# Reshaping a minibinder against a NUDIX hydrolase

The surface our binder covers belongs to a NUDIX hydrolase from Hyphomicrobiales. It centres on a glutamate-rich helix and extends over neighbouring loops and part of a strand. Against it lie two helices of a 73-residue minibinder.

Here is the target: MSTLRPVLATSAAVFRDGRVLLARRGQRPSLGLWTLPGGRVEPGETLAVAAAREVMEEVGVSCAILGVAGAVDVIQRAEDGTLGAHFVVVSHAARWVGGEPQTGPEAAEIGWFAPGALPPDTTPGLGSIVAAAHLLAIADRTPEADS

And here is the starting binder: DKEEEEKYITDEFLYRLKKKILRLITYSEETIEGYKKGDKKKYKHFLKIFLKNLGFLKQAIENFISQIKALLQ

Structure prediction before any mutation:
């Protein structure tokens, strides 16, 4: 029997022209909810490499990772209290570099949204993560002169 | 123990493998459609994405084989 372990996952809020890239889930669970592209960190990857890879795999976009926007614990228990899933998701801010986002097996719909006007029906906590990532993206667009 | 660790590594890899294969199927279908329609922009776009994803799968396979070999020694 395998031992359930915390699984490290990552995601990226990719910004282009002041808008964030979201994908609407086309599969259960959370069918129809908008979220960030993301997935599991693979052995030997840094968080930034994994985030960029998942964006390319899931929606076909190249991006530059700007920094960590936040982290979320996802802990799911069965009705009998048995631990069913444990993810730690590190979300990033990213700048679009190239490519046009594409639908796929995980993403039924894709769009660029203003950070203050996200679609309804999002995964829990998406708004807070996007807001934090937006601050990082704004800081990236206004370089400091003193270093 | 080694059997528990082998199962953990294998289950984790099979989960990721399934996702990568589904993504590759999608990108291969879009590439083929671009070719059939004579849409050179679509063909080249999806072929590039497909090749990048194929590279990610190759690396995941190599890493998995290395993990299992190390464990079985």
């Amino acid at each position: 029997m395998s031992t359930l372990r915390p699984v490290l996952a990552t995601s990226a809020a990719v910004f282009r022209d002041g808008r964030v890239l979201l994908a609407r889930r086309g599969q259960r669970p959370s069918l129809g909810l908008w979220t960030l592209p993301g997935g599991r960190v693979e052995p030997g990857e840094t968080l930034a490499v994994a985030a960029a890879r998942e964006v390319m795999e899931e929606v076909g976009v190249s991006c530059a990772i700007l920094g960590v926007a936040g982290a979320v614990d996802v802990i799911q228990r069965a009705e009998d209290g048995t631990l069913g899933a444990h993810f730690v998701v590190v979300s990033h801010a990213a700048r679009w570099v190239g490519g046009e986002p594409q639908t796929g097996p995980e993403a039924a719909e894709i769009g660029w949204f203003a950070p203050g006007a996200l679609p309804p029906d999002t995964t829990p906590g998406l708004g807070s993560i996007v807001a934090a990532a937006h601050l990082l993206a704004i800081a990236d667009r206004t370089p400091e002169a003193d270093s | 123990d080694k059997e528990e660790e082998e199962k953990y590594i294998t289950d984790e890899f099979l989960y990721r493998l399934k996702k990568k294969i589904l993504r590759l199927i999608t990108y291969s279908e879009e590439t083929i459609e671009g070719y059939k329609k004579g849409d050179k922009k679509k063909y080249k776009h999806f072929l590039k994405i497909f090749l990048k994803n194929l590279g990610f799968l190759k690396q995941a396979i190599e890493n998995f084989i290395s993990q299992i070999k190390a464990l079985l020694q």

Each step makes substitutions in the reference, the best design so far. All structures and all shifts in binding are computed, and none has been checked by experiment.

## Step 1: Y27W, E30K, Q67R

The binder's Tyr27 hydrogen-bonds to the backbone of target Glu57, its Glu30 has no stable partner, and its Gln67 rests on target Pro43. The variant is predicted to bind better and becomes the reference. Trp27 keeps the hydrogen bond and also covers target Val59, Gly60 and Gln102. That broader packing plausibly helps, though the three substitutions are not tested separately.

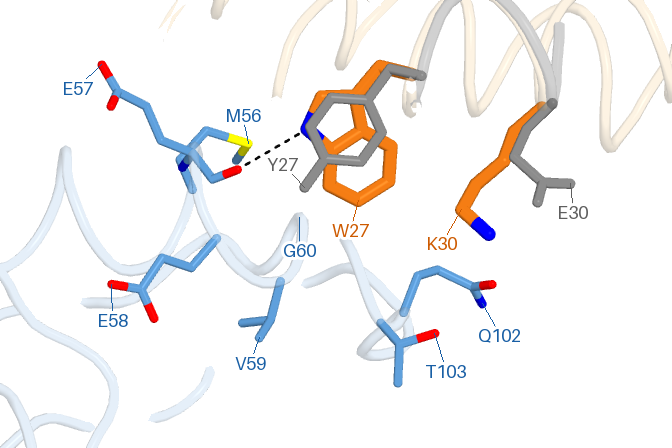
Y27W and E30K near target Glu57, Val59 and Gln102, with old side chains gray, new ones orange and target residues blue. Dashes in these pictures mark polar contacts in a single prediction; the discussion ignores those that don't recur across predictions.

## Step 2: I49V, N53D, F56I

On the binder's second helix, Ile49, Asn53 and Phe56 together cover target Arg53, Met56, Glu57 and Gly60. The result is a large predicted loss, with no reliable model of the complex. Two smaller side chains may weaken packing, while aspartate may repel target Glu57.

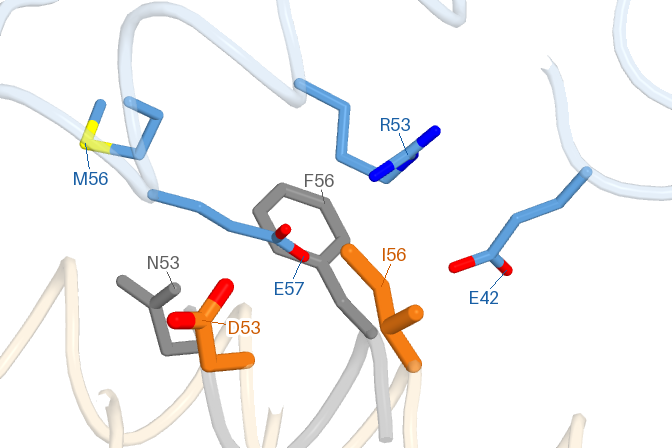
F56I and N53D beside target Arg53, Met56 and Glu57.

## Step 3: K44R, Q59K

Neither Lys44 nor Gln59 of the binder consistently touches the target. The pair is predicted to be neutral, and the reference stays. The replacements find no lasting partners either, which probably explains it.

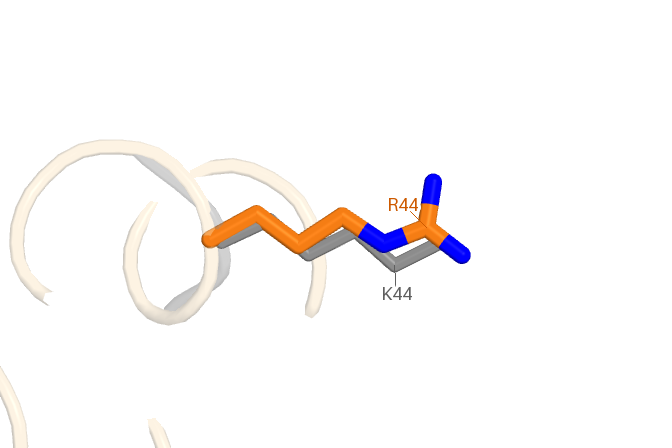
K44R, with no target residue near enough to draw.

## Step 4: R16D, K20W

Binder Arg16 forms a salt bridge with target Glu42, and binder Lys20 bridges target Glu42 and Glu57. This design underperforms badly in silico and cannot be placed with confidence. Trading two positive charges for an acid and a bulky ring probably suits this acidic patch poorly.

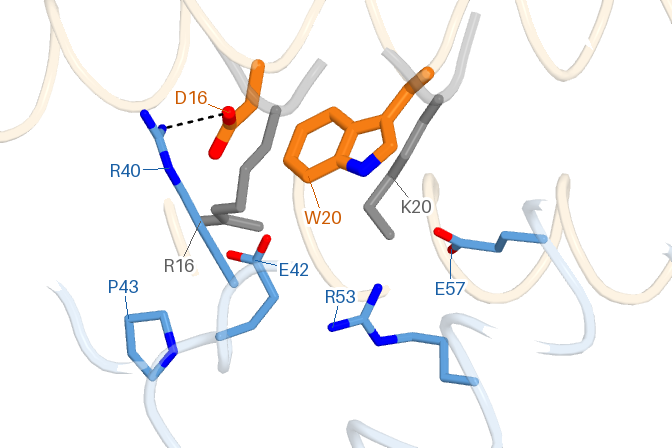
K20W and R16D facing target Glu42, Arg53 and Glu57.

## Step 5: K19Y, K20R

Binder Lys19 grazes target Glu106, while neighbouring Lys20 holds those two salt bridges. The variant is predicted to bind far worse, and no dependable arrangement emerges. Arginine preserves the charge, so its shape may be the trouble, or the tyrosine may be.

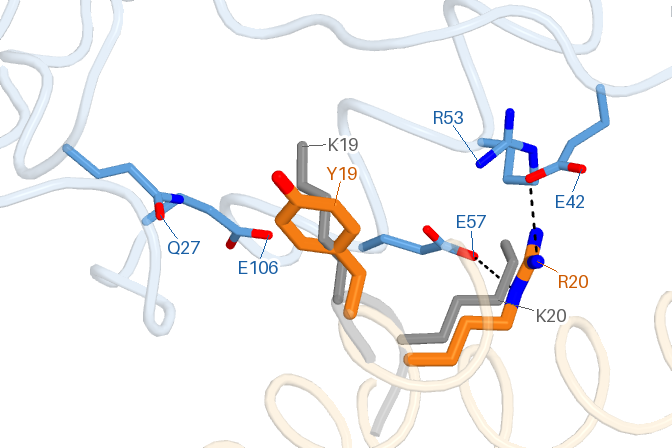
K20R and K19Y among target Glu42, Glu57 and Glu106.

## Step 6: K20M, F46N

Now the binder's bridging Lys20 changes along with Phe46, which lies against target Gln102. The combination is predicted to be deleterious. Met20 only brushes target Glu57, and Asn46 hydrogen-bonds to target Gln102. Binder Arg16 gains a bridge to that glutamate, apparently too little compensation for the lost charge and ring.

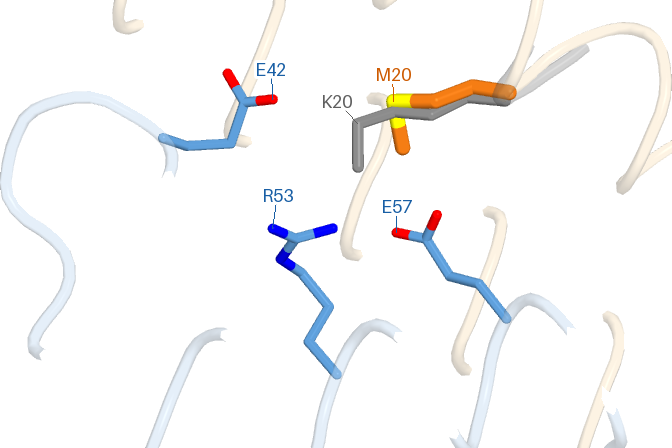
K20M near target Glu42, Arg53 and Glu57.

## Step 7: L22W, N53M

The binder's Leu22 sits on target Pro105, and its Asn53 on target Glu57. We get a large predicted loss. Both replacements keep their partners, but other contacts disappear, including binder Arg16's salt bridge to target Glu42. Extra bulk may shift how the helices sit.

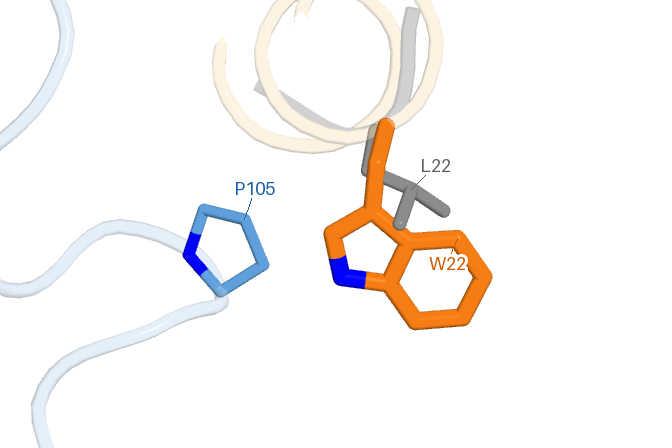
L22W beside target Pro105.

## Step 8: E4I, R23F, W27R

Binder Glu4 skims target Thr3, binder Arg23 pairs with target Glu54, Glu57 and Glu106, and binder Trp27 covers the patch around target Gly60. These substitutions are predicted to be strongly deleterious. Ile4 has no stable contact, Phe23 packs but cannot form salt bridges, and Arg27 exchanges ring packing for more hydrogen bonds to the target backbone. Charge and ring probably fit better in their previous places.

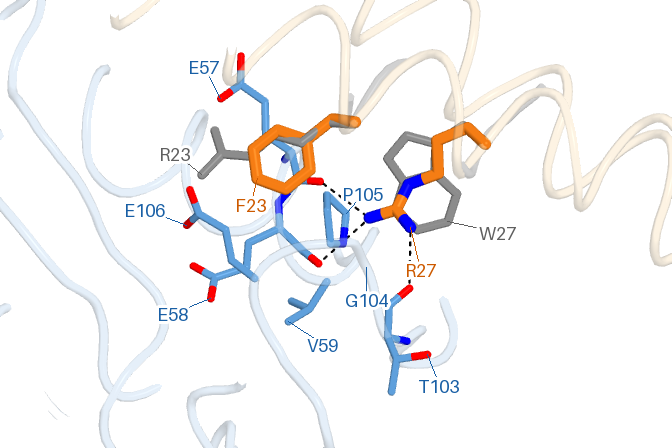
R23F and W27R near target Glu57, Glu58, Thr103 and Glu106.

## Step 9: K52R, R67S

The binder's Lys52 leans on target Met56, and its Arg67 on target Pro43. Predicted binding is about unchanged, so neither substitution is kept. Arg52 adds a hydrogen bond to target Ser62, while Ser67 loses contact. The effects may be small, or may cancel.

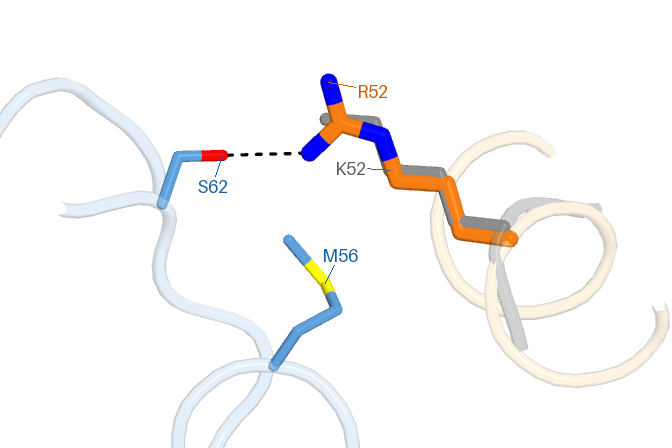
K52R with target Met56 and Ser62.

## Step 10: L22P, K52I

Binder Leu22 meets target Pro105, and binder Lys52 meets target Met56. The variant outperforms the reference in silico and replaces it. Both contacts persist, and binder Arg23 now also presses against target Glu58. Isoleucine may be a better nonpolar partner for methionine. Proline usually strains a helix, and the contacts do not explain its tolerance here.

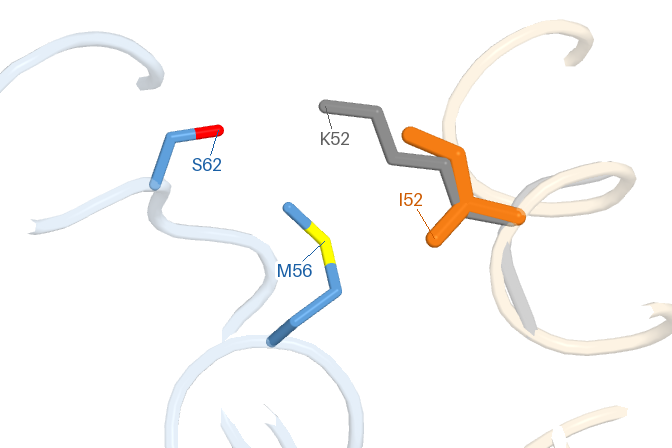
K52I with target Met56 and Ser62.

## Step 11: K30E, R67Q

In this reference, binder Lys30 lies against target Gln102, and binder Arg67 against target Pro43. Restoring their starting residues brings a large predicted loss, with no trustworthy binding geometry. Removing two positive charges and adding a negative one may be costly against so acidic a surface.

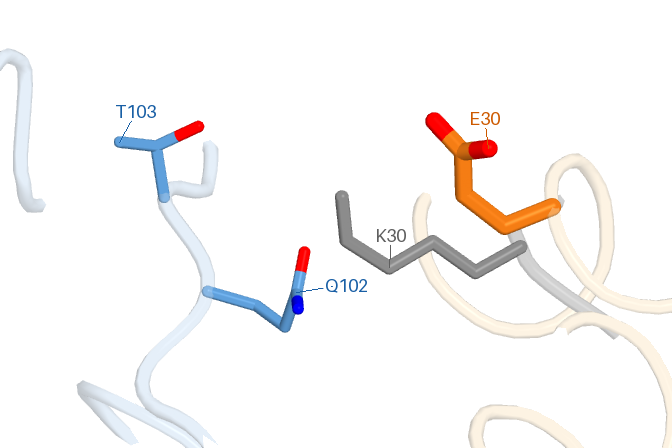
K30E near target Gln102 and Thr103.

## Step 12: Y8R, K19L, N53M

The binder's Tyr8 rests on target Arg5, its Lys19 now bridges to target Glu106, and its Asn53 touches target Glu57. The design is predicted to bind worse. Arg8 puts like charges together and Leu19 gives up the bridge. Met53 keeps its contact, but binder Trp27 loses its hydrogen bond. Any of these could contribute.

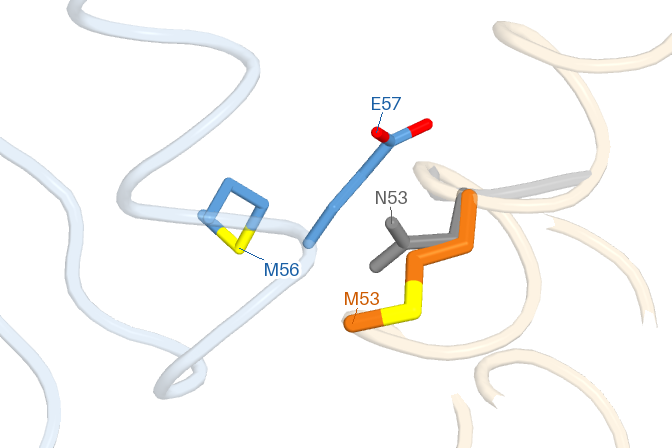
N53M beside target Met56 and Glu57.

## Step 13: R23Y, R67E

Binder Arg23 now pairs with target Glu54, Glu57, Glu58 and Glu106, while binder Arg67 contacts target Pro43. This variant underperforms in silico. Tyr23 packs broadly and hydrogen-bonds to target Glu106, and Glu67 hardly reaches the proline. A ring again seems a poor replacement for the salt bridges.

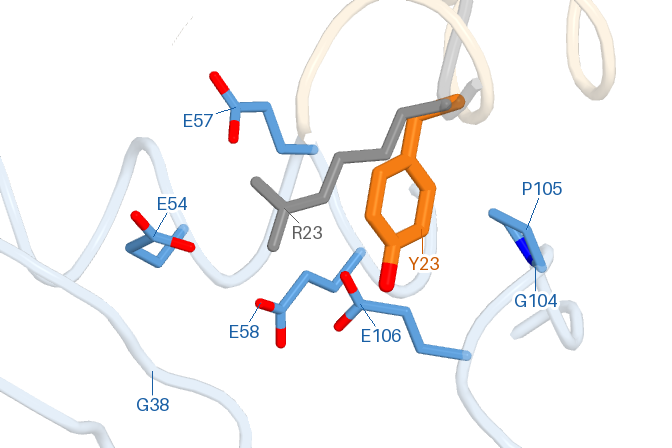
R23Y among target Glu54, Glu57, Glu58 and Glu106.

## Step 14: K19P, R67Q

Here we change binder Lys19, paired with target Glu106, and binder Arg67, resting on target Pro43. The outcome is a predicted loss. Both new residues only graze those partners, and a second proline may further disturb the binder's first helix.

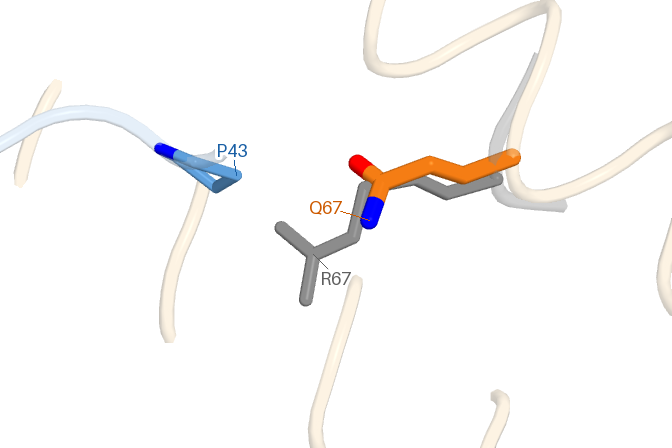
R67Q beside target Pro43.

## Step 15: Y8S, W27Y

Two binder rings change: Tyr8, on target Arg5, and Trp27, on target Val59, Gly60 and Gln102. The design is predicted to bind much worse. Ser8 loses contact, while Tyr27 hydrogen-bonds to the target backbone without tryptophan's packing. Binder Arg23 also lets go of target Glu58. Reduced aromatic coverage is a likely cause.

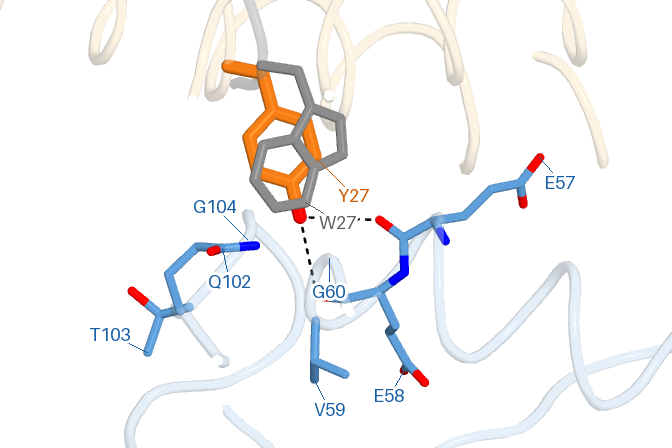
W27Y near target Glu57, Val59, Gly60 and Gln102.

## Step 16: R16S, T26S

Binder Arg16 bridges to target Glu42 and touches the adjacent Pro43, while binder Thr26 skims the target loop from Thr103 to Pro105. The pair is predicted to be beneficial and joins the reference. Ser16 hydrogen-bonds to target Glu42, Ser26 still skims the loop, and binder Lys30 gains a hydrogen bond to the backbone of target Thr103. Smaller side chains may let the helix settle, and Arg16's salt bridge appears dispensable.

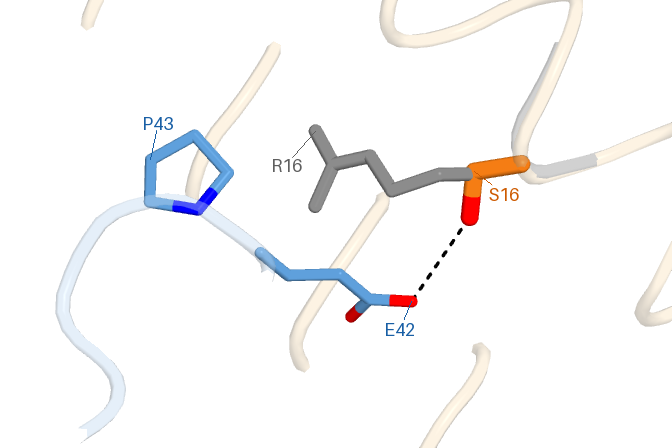
R16S beside target Glu42 and Pro43.

## Step 17: W27R, F46N, I52F

The binder's Trp27 and Phe46 both contact target Gln102, and its Ile52 sits on target Met56. The predicted loss is large. Arg27 and Asn46 make hydrogen bonds in place of packing, while Phe52 stays on the methionine. Polar contacts seem unable to replace the rings here.

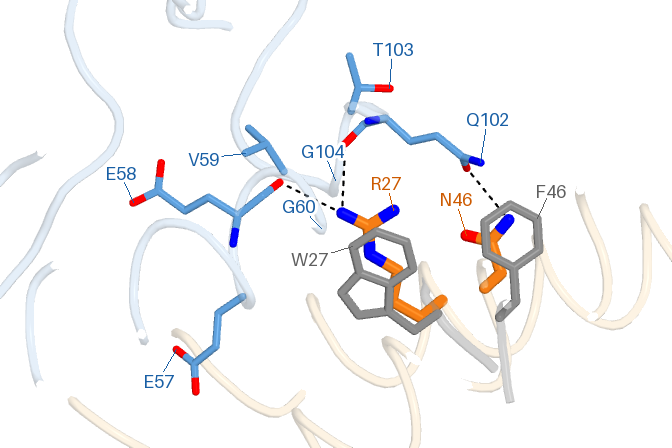
W27R and F46N near target Glu58, Gly60 and Gln102.

## The resulting design

The overall best comes from step 16 and is predicted to bind far better than the start. It carries R16S, L22P, T26S, Y27W, E30K, K52I and Q67R.

Its sequence is: DKEEEEKYITDEFLYSLKKKIPRLISWSEKTIEGYKKGDKKKYKHFLKIFLINLGFLKQAIENFISRIKALLQ

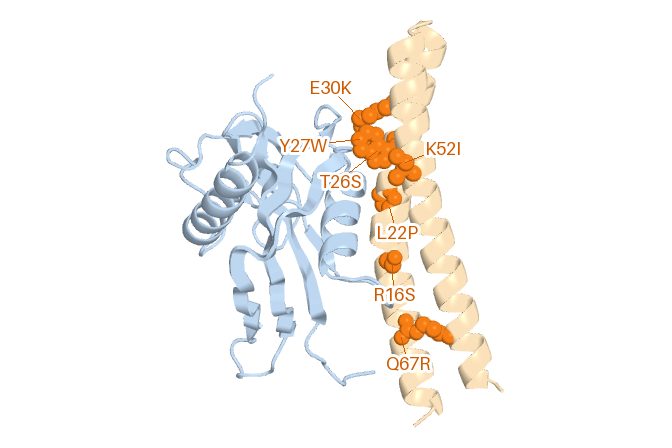
The whole final complex, with the target pale blue, the binder pale orange and side chains that differ from the start as orange spheres.

## What this target wants

Since substitutions always come in groups, each lesson is an inference. The predictions favor positive charge facing the target's glutamates: binder Lys20 between target Glu42 and Glu57, and binder Arg23 among target Glu54, Glu57, Glu58 and Glu106. Every variant replacing either fares worse in silico, even one with arginine at 20.

Beside those charges, they favor broad packing. Binder Trp27 combines a hydrogen bond to the target backbone with a large ring, and binder Phe46 and Lys30 join it at target Gln102. The binder's nonpolar Ile49, Ile52 and Phe56 surround target Met56. Small serines appear to suit binder positions 16 and 26.

On the binder, the predictions argue against introducing acids along this face, putting rings at 20 or 23, and trading Trp27 for tyrosine or arginine. They also counsel caution with tryptophan at 22 and methionine at 53.